# Substitutions at the interface of an antibody Fv with RidA

The starting design was an antibody Fv modelled against the enamine deaminase RidA from Micrococcales, where it lay across a loop near the N-terminus and a neighbouring helix. All structures and outcomes described here were computed, and none was tested by experiment.

Target sequence: MTTQRKTTTHINPPELHASPLFSWAVRVPAGFDTIHLGGHDGVGPDGAVVGPGMAEQTRQALANLRTTVEAAGAQVTDIVAWRILYVDGADLQEGVAAFGEFWPREAAPPAITVVKVLDVGPPGALVEIEAVAAVAP

Starting design: VH: QVQLQQSGPGLVKPSQTLSLTCAISGDSISIEEYLWNWIRQSPSRGLEWLGRIFYSDRWKNDYALSVKSRITINPDTSKNQFSLQLNSVTPEDTAVYYCARSPVTNNSVFDIWGQGTLVTVSS VL: DIQMTQSPSSLSASVGDRVTITCRASQTIYYFLAWYQQKPGKAPKLLIYAFFYLESGVPSRFSGSGSGTDFTLTISSLQPEDFATYYCQQYYSGRTFGQGTKVEIK

Co-folded model of the target and the binder:
Amino acid sequence: MTTQRKTTTHINPPELHASPLFSWAVRVPAGFDTIHLGGHDGVGPDGAVVGPGMAEQTRQALANLRTTVEAAGAQVTDIVAWRILYVDGADLQEGVAAFGEFWPREAAPPAITVVKVLDVGPPGALVEIEAVAAVAP
Amino acid sequence: QVQLQQSGPGLVKPSQTLSLTCAISGDSISIEEYLWNWIRQSPSRGLEWLGRIFYSDRWKNDYALSVKSRITINPDTSKNQFSLQLNSVTPEDTAVYYCARSPVTNNSVFDIWGQGTLVTVSS
Amino acid sequence: DIQMTQSPSSLSASVGDRVTITCRASQTIYYFLAWYQQKPGKAPKLLIYAFFYLESGVPSRFSGSGSGTDFTLTISSLQPEDFATYYCQQYYSGRTFGQGTKVEIK
């Protein structure tokens, strides 16, 4: 059997609630490399948070995650799943806006879990982002 | 490019059935990327979503609870149209009725609307 | 049901003014907020979804912002074609519209 170049498939049943910011599932065909991206916080090169606000921390966490993704030989749009941990009291809408600026609107969004937590690692950190990327052969 | 064109009578007597049709040009009604909605607007109630149909393995529908006992929305794939039937109307059903499209990726937001049809329920 | 309350009900402004319309949800709707523009005798037109994304073809003078219950539509420099009624809509649970804000140009 001749196979065409494989791509990921974003699955959003029309019976379920939909949003442009997440997919309910992403199918990754066999043969893709899987990259597990650990938790990324809004810290600068010295490991300290870049500021007190959710917007600046989320933007920095996403910038750090982009750096890791590219070092792994992948692109941001190769991300198929996110887990976002945010501290109670952080401004979730500022985080959502930062994700919206980060993710290309033309690209189908990954599967997303958002969880409110009491604390994440670095002192003063409001957000931590982990992800899974899948790279076509 | 994609357009929704409505048709149907603008006057309906109380207790009768309100019946409207929405014709789709530019897309197939069966395309799984979209859902097809009816929304109405009146001075007393404002904008109010009534229901939708969509194709996913088969035709499926969702109806607003407020009208669920009286509403039917049906596809007509041969004419690339979908209909609204609202039974047992009263003067409170007087409104401008719109058909509207939703993308499956944002299925409760309405990105393309028909031109609207004023339906008056009166003796 | 989640109720959406807009303010003000109407306003008058001059071309070039910065116009702000607010919308309040009776409970958190997270980011599930859309804005529509409706001109007299016309159907509503989608402006913004996910509280801040501009729909394709919408001018950059329109912007959305907000928190889980309080949302704002801003027109940075009002133009004559922006005379309209503006509606917010939540879609976190069900689909509920605000009552509208009429913007009149002096």

Binder residues are marked HC (heavy chain) or LC (light chain) and numbered sequentially along each chain; unmarked residues belong to the target. The heavy chain held the target loop between Pro14 and Pro20, with a salt bridge from HC Lys60 to Glu15. The light chain spanned that loop and the helix from Leu92 to Gly100, reaching as far as Arg105.

## Trial 1: HC Asn107 to Tyr

HC Asn107, in CDR-H3, rested against Ala18 and hydrogen-bonded to the backbone of Pro14, Leu16 and Ala18. On this prediction, tyrosine would make binding far weaker. The variant could not be placed reliably, probably because a bulky ring cannot reproduce a compact amide's hydrogen bonds.

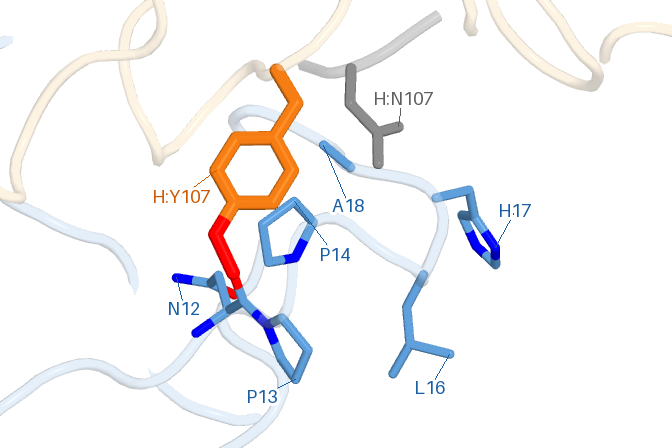
HC Asn107 to Tyr beside Pro14, Leu16 and Ala18, with the old side chain gray, the new one orange and target residues blue. Dashes in these pictures mark polar contacts in a single prediction; the discussion ignores those that don't recur across predictions.

## Trial 2: HC Ser56 to Arg and LC Tyr31 to Leu

HC Ser56, in CDR-H2, touched Pro14. LC Tyr31, in CDR-L1, hydrogen-bonded to Ser19 and lay against Ser19, Leu21 and Val96. Predicted binding after both substitutions was far weaker. No dependable pose emerged, and neither change could be blamed individually.

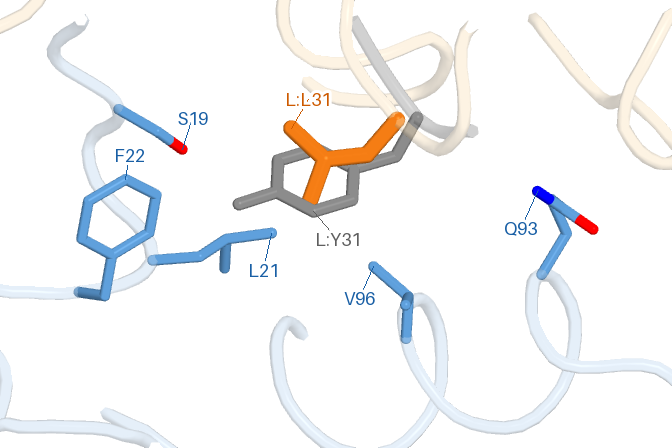
LC Tyr31 to Leu near Ser19, Leu21 and Val96.

## Trial 3: LC Phe32 to Trp

LC Phe32, in CDR-L1, contacted His17 and Ser19. With tryptophan, predicted affinity rose, and the variant became the parent sequence. The larger indole also reached Ala18 and Phe22. This wider coverage apparently outweighed losses at LC Tyr53, which gave up its Pro20 contact and its hydrogen bond to Gly100.

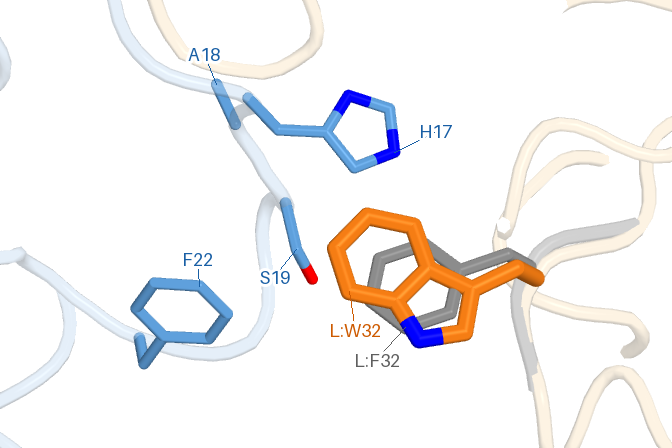
LC Phe32 to Trp beside His17, Ala18, Ser19 and Phe22.

## Trial 4: LC Tyr53 to Ser

LC Tyr53, in CDR-L2, lay against Leu21, Gly100 and Arg105. Compared with the parent sequence, the serine variant was predicted to bind far more weakly. Serine made no lasting contact and was probably too short to reach this surface.

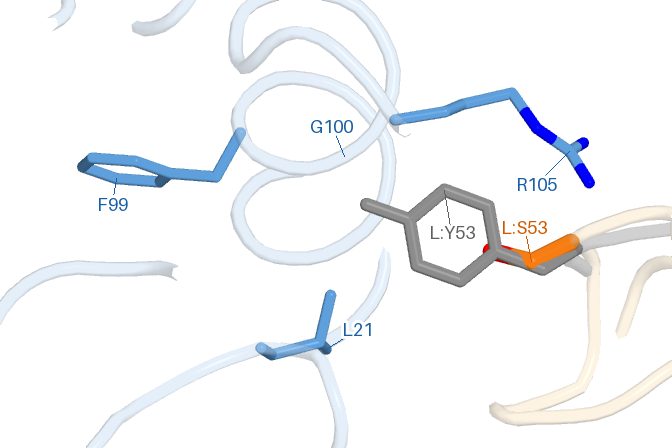
LC Tyr53 to Ser near Leu21, Gly100 and Arg105.

## Trial 5: LC Leu54 to Phe

LC Leu54, in CDR-L2, hydrogen-bonded to Arg105 through its backbone. The prediction judged phenylalanine detrimental. That bond survived, but the neighbours' contacts shifted: LC Tyr49 gained a hydrogen bond to Arg105, while LC Tyr53 exchanged Arg105 for Pro20. The cost may therefore have been indirect.

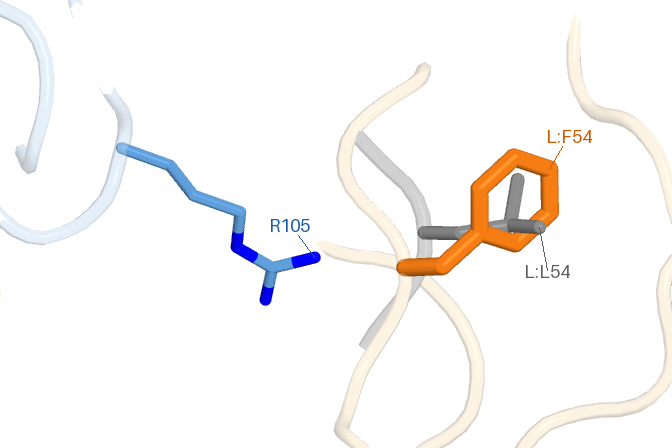
LC Leu54 to Phe beside Arg105.

## Trial 6: HC Asn107 to Trp

In the parent sequence, HC Asn107 retained its bonds to the loop backbone and touched His17 and Ala18. Tryptophan was predicted to destabilize the complex greatly. As with tyrosine, no reliable pose was found, suggesting that this site needed a small polar group.

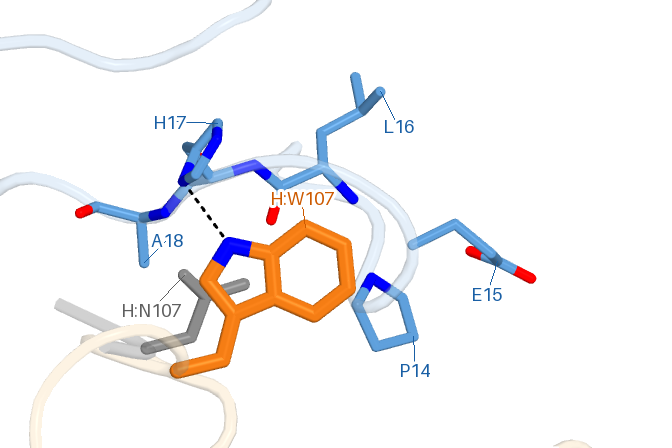
HC Asn107 to Trp beside the loop from Pro14 to Ala18.

## Trial 7: LC Tyr53 to Leu

Leucine replaced the ring that met Leu21, Gly100 and Arg105. On this prediction, binding would be about the same, and the parent sequence was retained. Leucine touched only Arg105, and LC Gly68 lost its backbone hydrogen bond to Gln93. Its nonpolar bulk may have sufficed, although the contacts did not explain why these losses were tolerated.

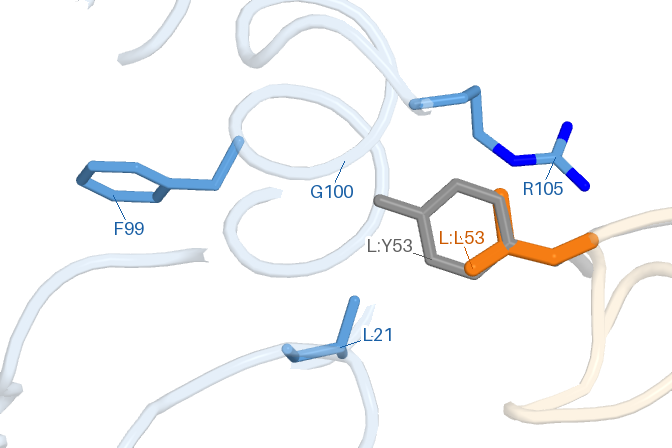
LC Tyr53 to Leu near Leu21, Gly100 and Arg105.

## Trial 8: LC Tyr31 to Asp

LC Tyr31 bridged Ser19 and Leu21 of the loop and Val96 of the helix. Modelled binding after the change to aspartate was weaker. Only the Leu21 contact remained; a short, charged side chain probably suited this largely nonpolar site poorly.

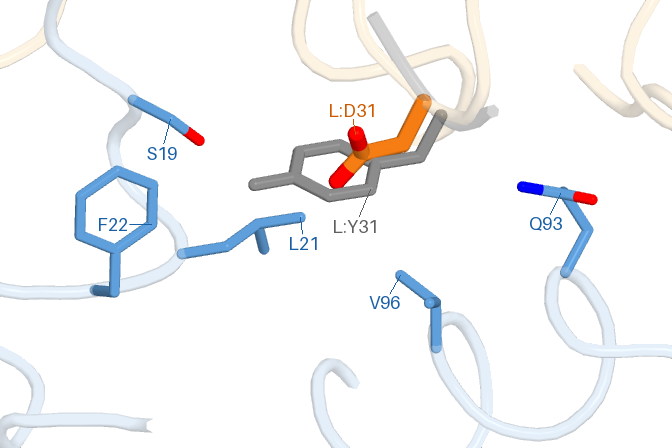
LC Tyr31 to Asp near Ser19, Leu21 and Val96.

## Trial 9: LC Tyr49 to Lys

The framework residue LC Tyr49 rested on Pro20. With lysine, predicted affinity fell. Lysine still touched Pro20, and nearby CDR-L2 residues gained loop contacts, but LC Phe51 lost Gln93 and LC Tyr53 lost Gly100. A looser fit against the helix was a plausible cause.

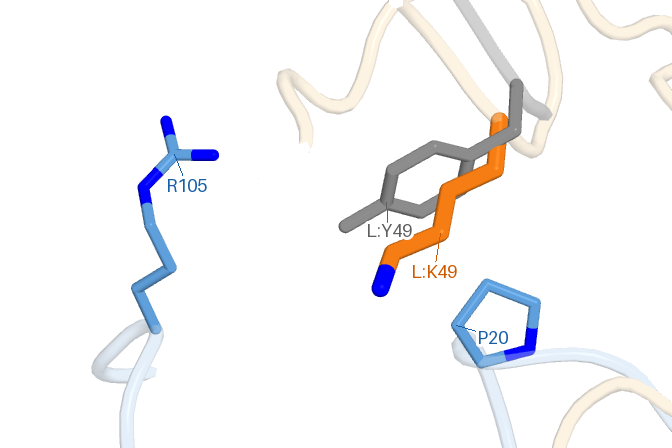
LC Tyr49 to Lys near Pro20 and Arg105.

## Trial 10: LC Tyr30 to Glu

LC Tyr30, in CDR-L1, touched Leu92 and hydrogen-bonded through its backbone to Gln93. Glutamate was computed to be beneficial and joined LC Trp32 in the parent sequence. Both interactions persisted and none was added, so the contacts left the gain unexplained.

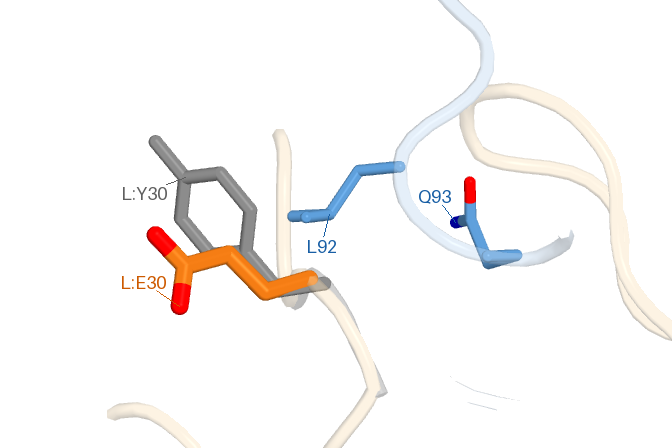
LC Tyr30 to Glu beside Leu92 and Gln93.

## Trial 11: LC Tyr53 to Phe

This substitution removed only the hydroxyl from the ring lying against Leu21, Gly100 and Arg105. It destabilized the modelled complex. Phenylalanine kept the same contacts, which thus offered no explanation. Nor was the hydroxyl clearly essential, since leucine had been tolerated in the previous parent sequence.

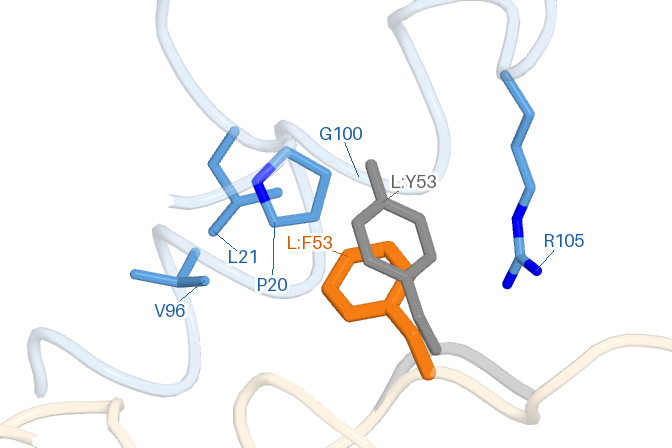
LC Tyr53 to Phe near Leu21, Gly100 and Arg105.

## Trial 12: LC Phe51 to Val

LC Phe51, in CDR-L2, lay on the helix at Gln93 and Val96. Valine was predicted to make binding far weaker. The variant's placement was uncertain, but a short, branched side chain probably could not cover the helix as the ring had.

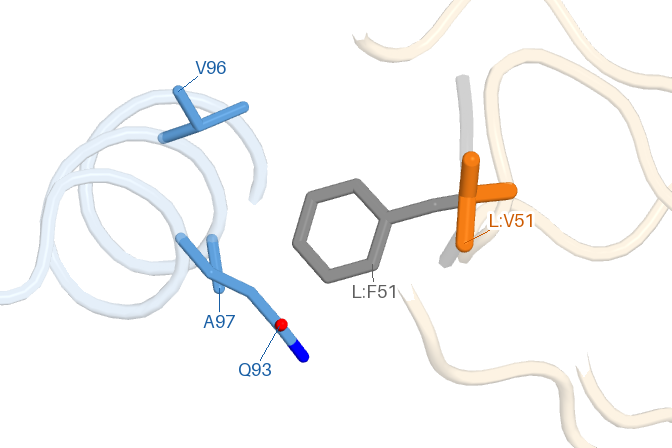
LC Phe51 to Val near Gln93, Val96 and Ala97.

## Trial 13: HC Asn106 to Leu and LC Phe52 to Ser

HC Asn106, in CDR-H3, touched Pro20, while LC Phe52, in CDR-L2, covered Val96, Ala97 and Gly100. Expected binding after the two substitutions was far weaker, and no trustworthy pose resulted. Removing the ring from the helix may have contributed, but its effect was not isolated.

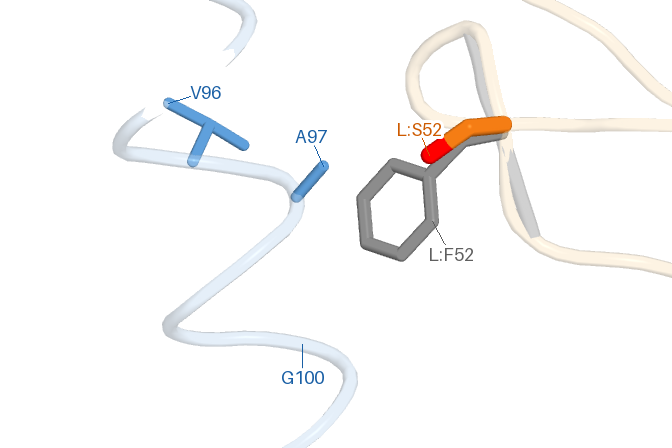
LC Phe52 to Ser near Val96, Ala97 and Gly100, with the variant laid onto the parent sequence's pose.

## Trial 14: LC Tyr53 to Lys

Lysine replaced the tyrosine adjoining Leu21, Gly100 and Arg105. Predicted affinity dropped sharply. The ring's packing disappeared, and LC Glu30 lost contact with Leu92. Lysine also brought a positive charge close to Arg105, so repulsion probably added to the cost.

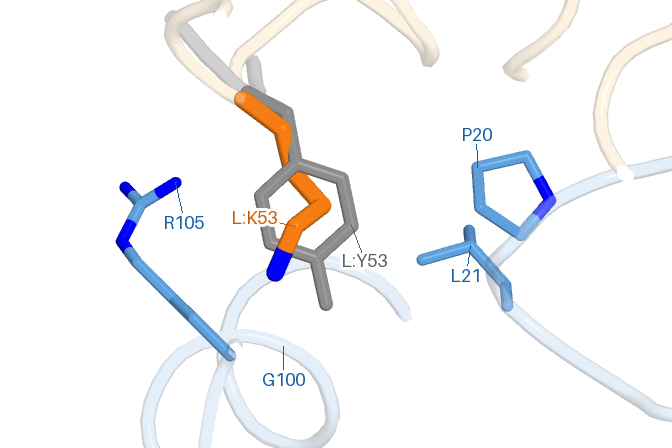
LC Tyr53 to Lys near Leu21, Gly100 and Arg105.

## Trial 15: LC Tyr31 to Phe and LC Tyr91 to Ser

LC Tyr31 hydrogen-bonded to Ser19 and contacted Ser19, Leu21 and Val96. LC Tyr91, in CDR-L3, lay against His17 and bonded to it through its own backbone. Against the parent sequence, the double variant was predicted to bind more strongly, and both substitutions were kept.

LC Phe31 lost the hydrogen bond but preserved the packing and added Phe22, whereas LC Ser91 only grazed His17. Elsewhere, HC Asn107 gained a backbone-to-backbone bond with Ala18, LC Phe52 reached Leu21, and LC Phe71 met Gln93. Better nonpolar packing may have helped, but neither substitution could be credited alone.

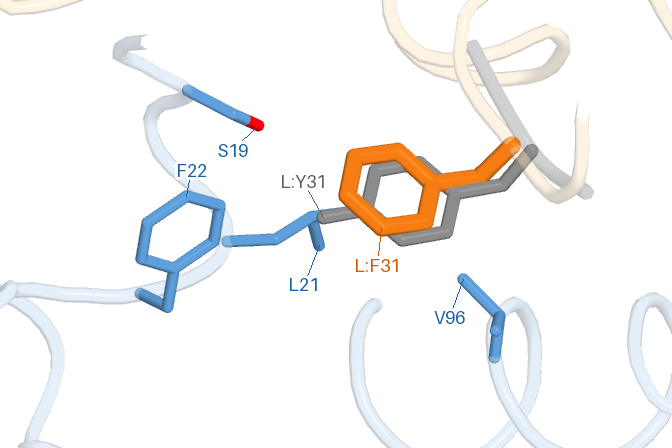
LC Tyr31 to Phe near Ser19, Leu21, Phe22 and Val96.

## The final design

The best design combined LC Tyr30 to Glu, LC Tyr31 to Phe, LC Phe32 to Trp and LC Tyr91 to Ser. Its interface was modelled with confidence, and its predicted binding was far stronger than that of the starting design.

Final sequence: VH: QVQLQQSGPGLVKPSQTLSLTCAISGDSISIEEYLWNWIRQSPSRGLEWLGRIFYSDRWKNDYALSVKSRITINPDTSKNQFSLQLNSVTPEDTAVYYCARSPVTNNSVFDIWGQGTLVTVSS VL: DIQMTQSPSSLSASVGDRVTITCRASQTIEFWLAWYQQKPGKAPKLLIYAFFYLESGVPSRFSGSGSGTDFTLTISSLQPEDFATYYCQQSYSGRTFGQGTKVEIK

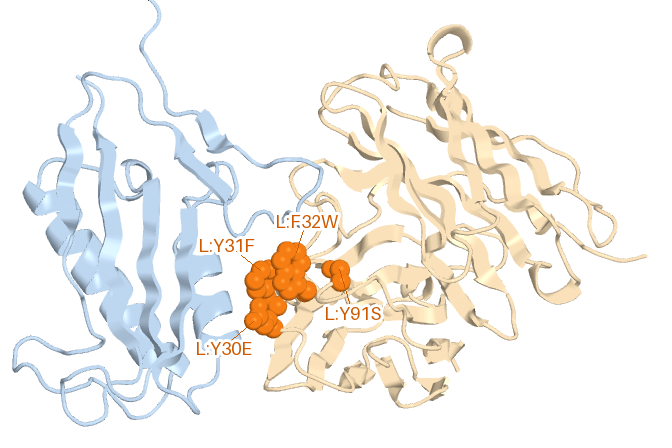
The final complex, with the target pale blue, the binder pale orange and the substituted side chains as orange spheres.

## What this target wants from a binder

Along the target loop, the predictions favored a compact amide at HC Asn107 to bond with the backbone and a broad ring at LC Trp32. HC Phe54 against Pro14 and HC Lys60 paired with Glu15 persisted, but were never varied. Between loop and helix, the favored design presented aromatic side chains at LC Phe31, LC Tyr49, LC Phe51 and LC Phe52, although the last was changed only in a pair. Glutamate was preferred to tyrosine at LC position 30. Beside Arg105, LC position 53 accepted tyrosine or leucine and fared worse with phenylalanine.

The predictions argued against large rings at HC position 107, aspartate at LC position 31, lysine at LC position 49, valine at LC position 51, serine or lysine at LC position 53, and phenylalanine at LC position 54. Overall, they favored preserving the polar bonds to the loop backbone while extending aromatic packing around them.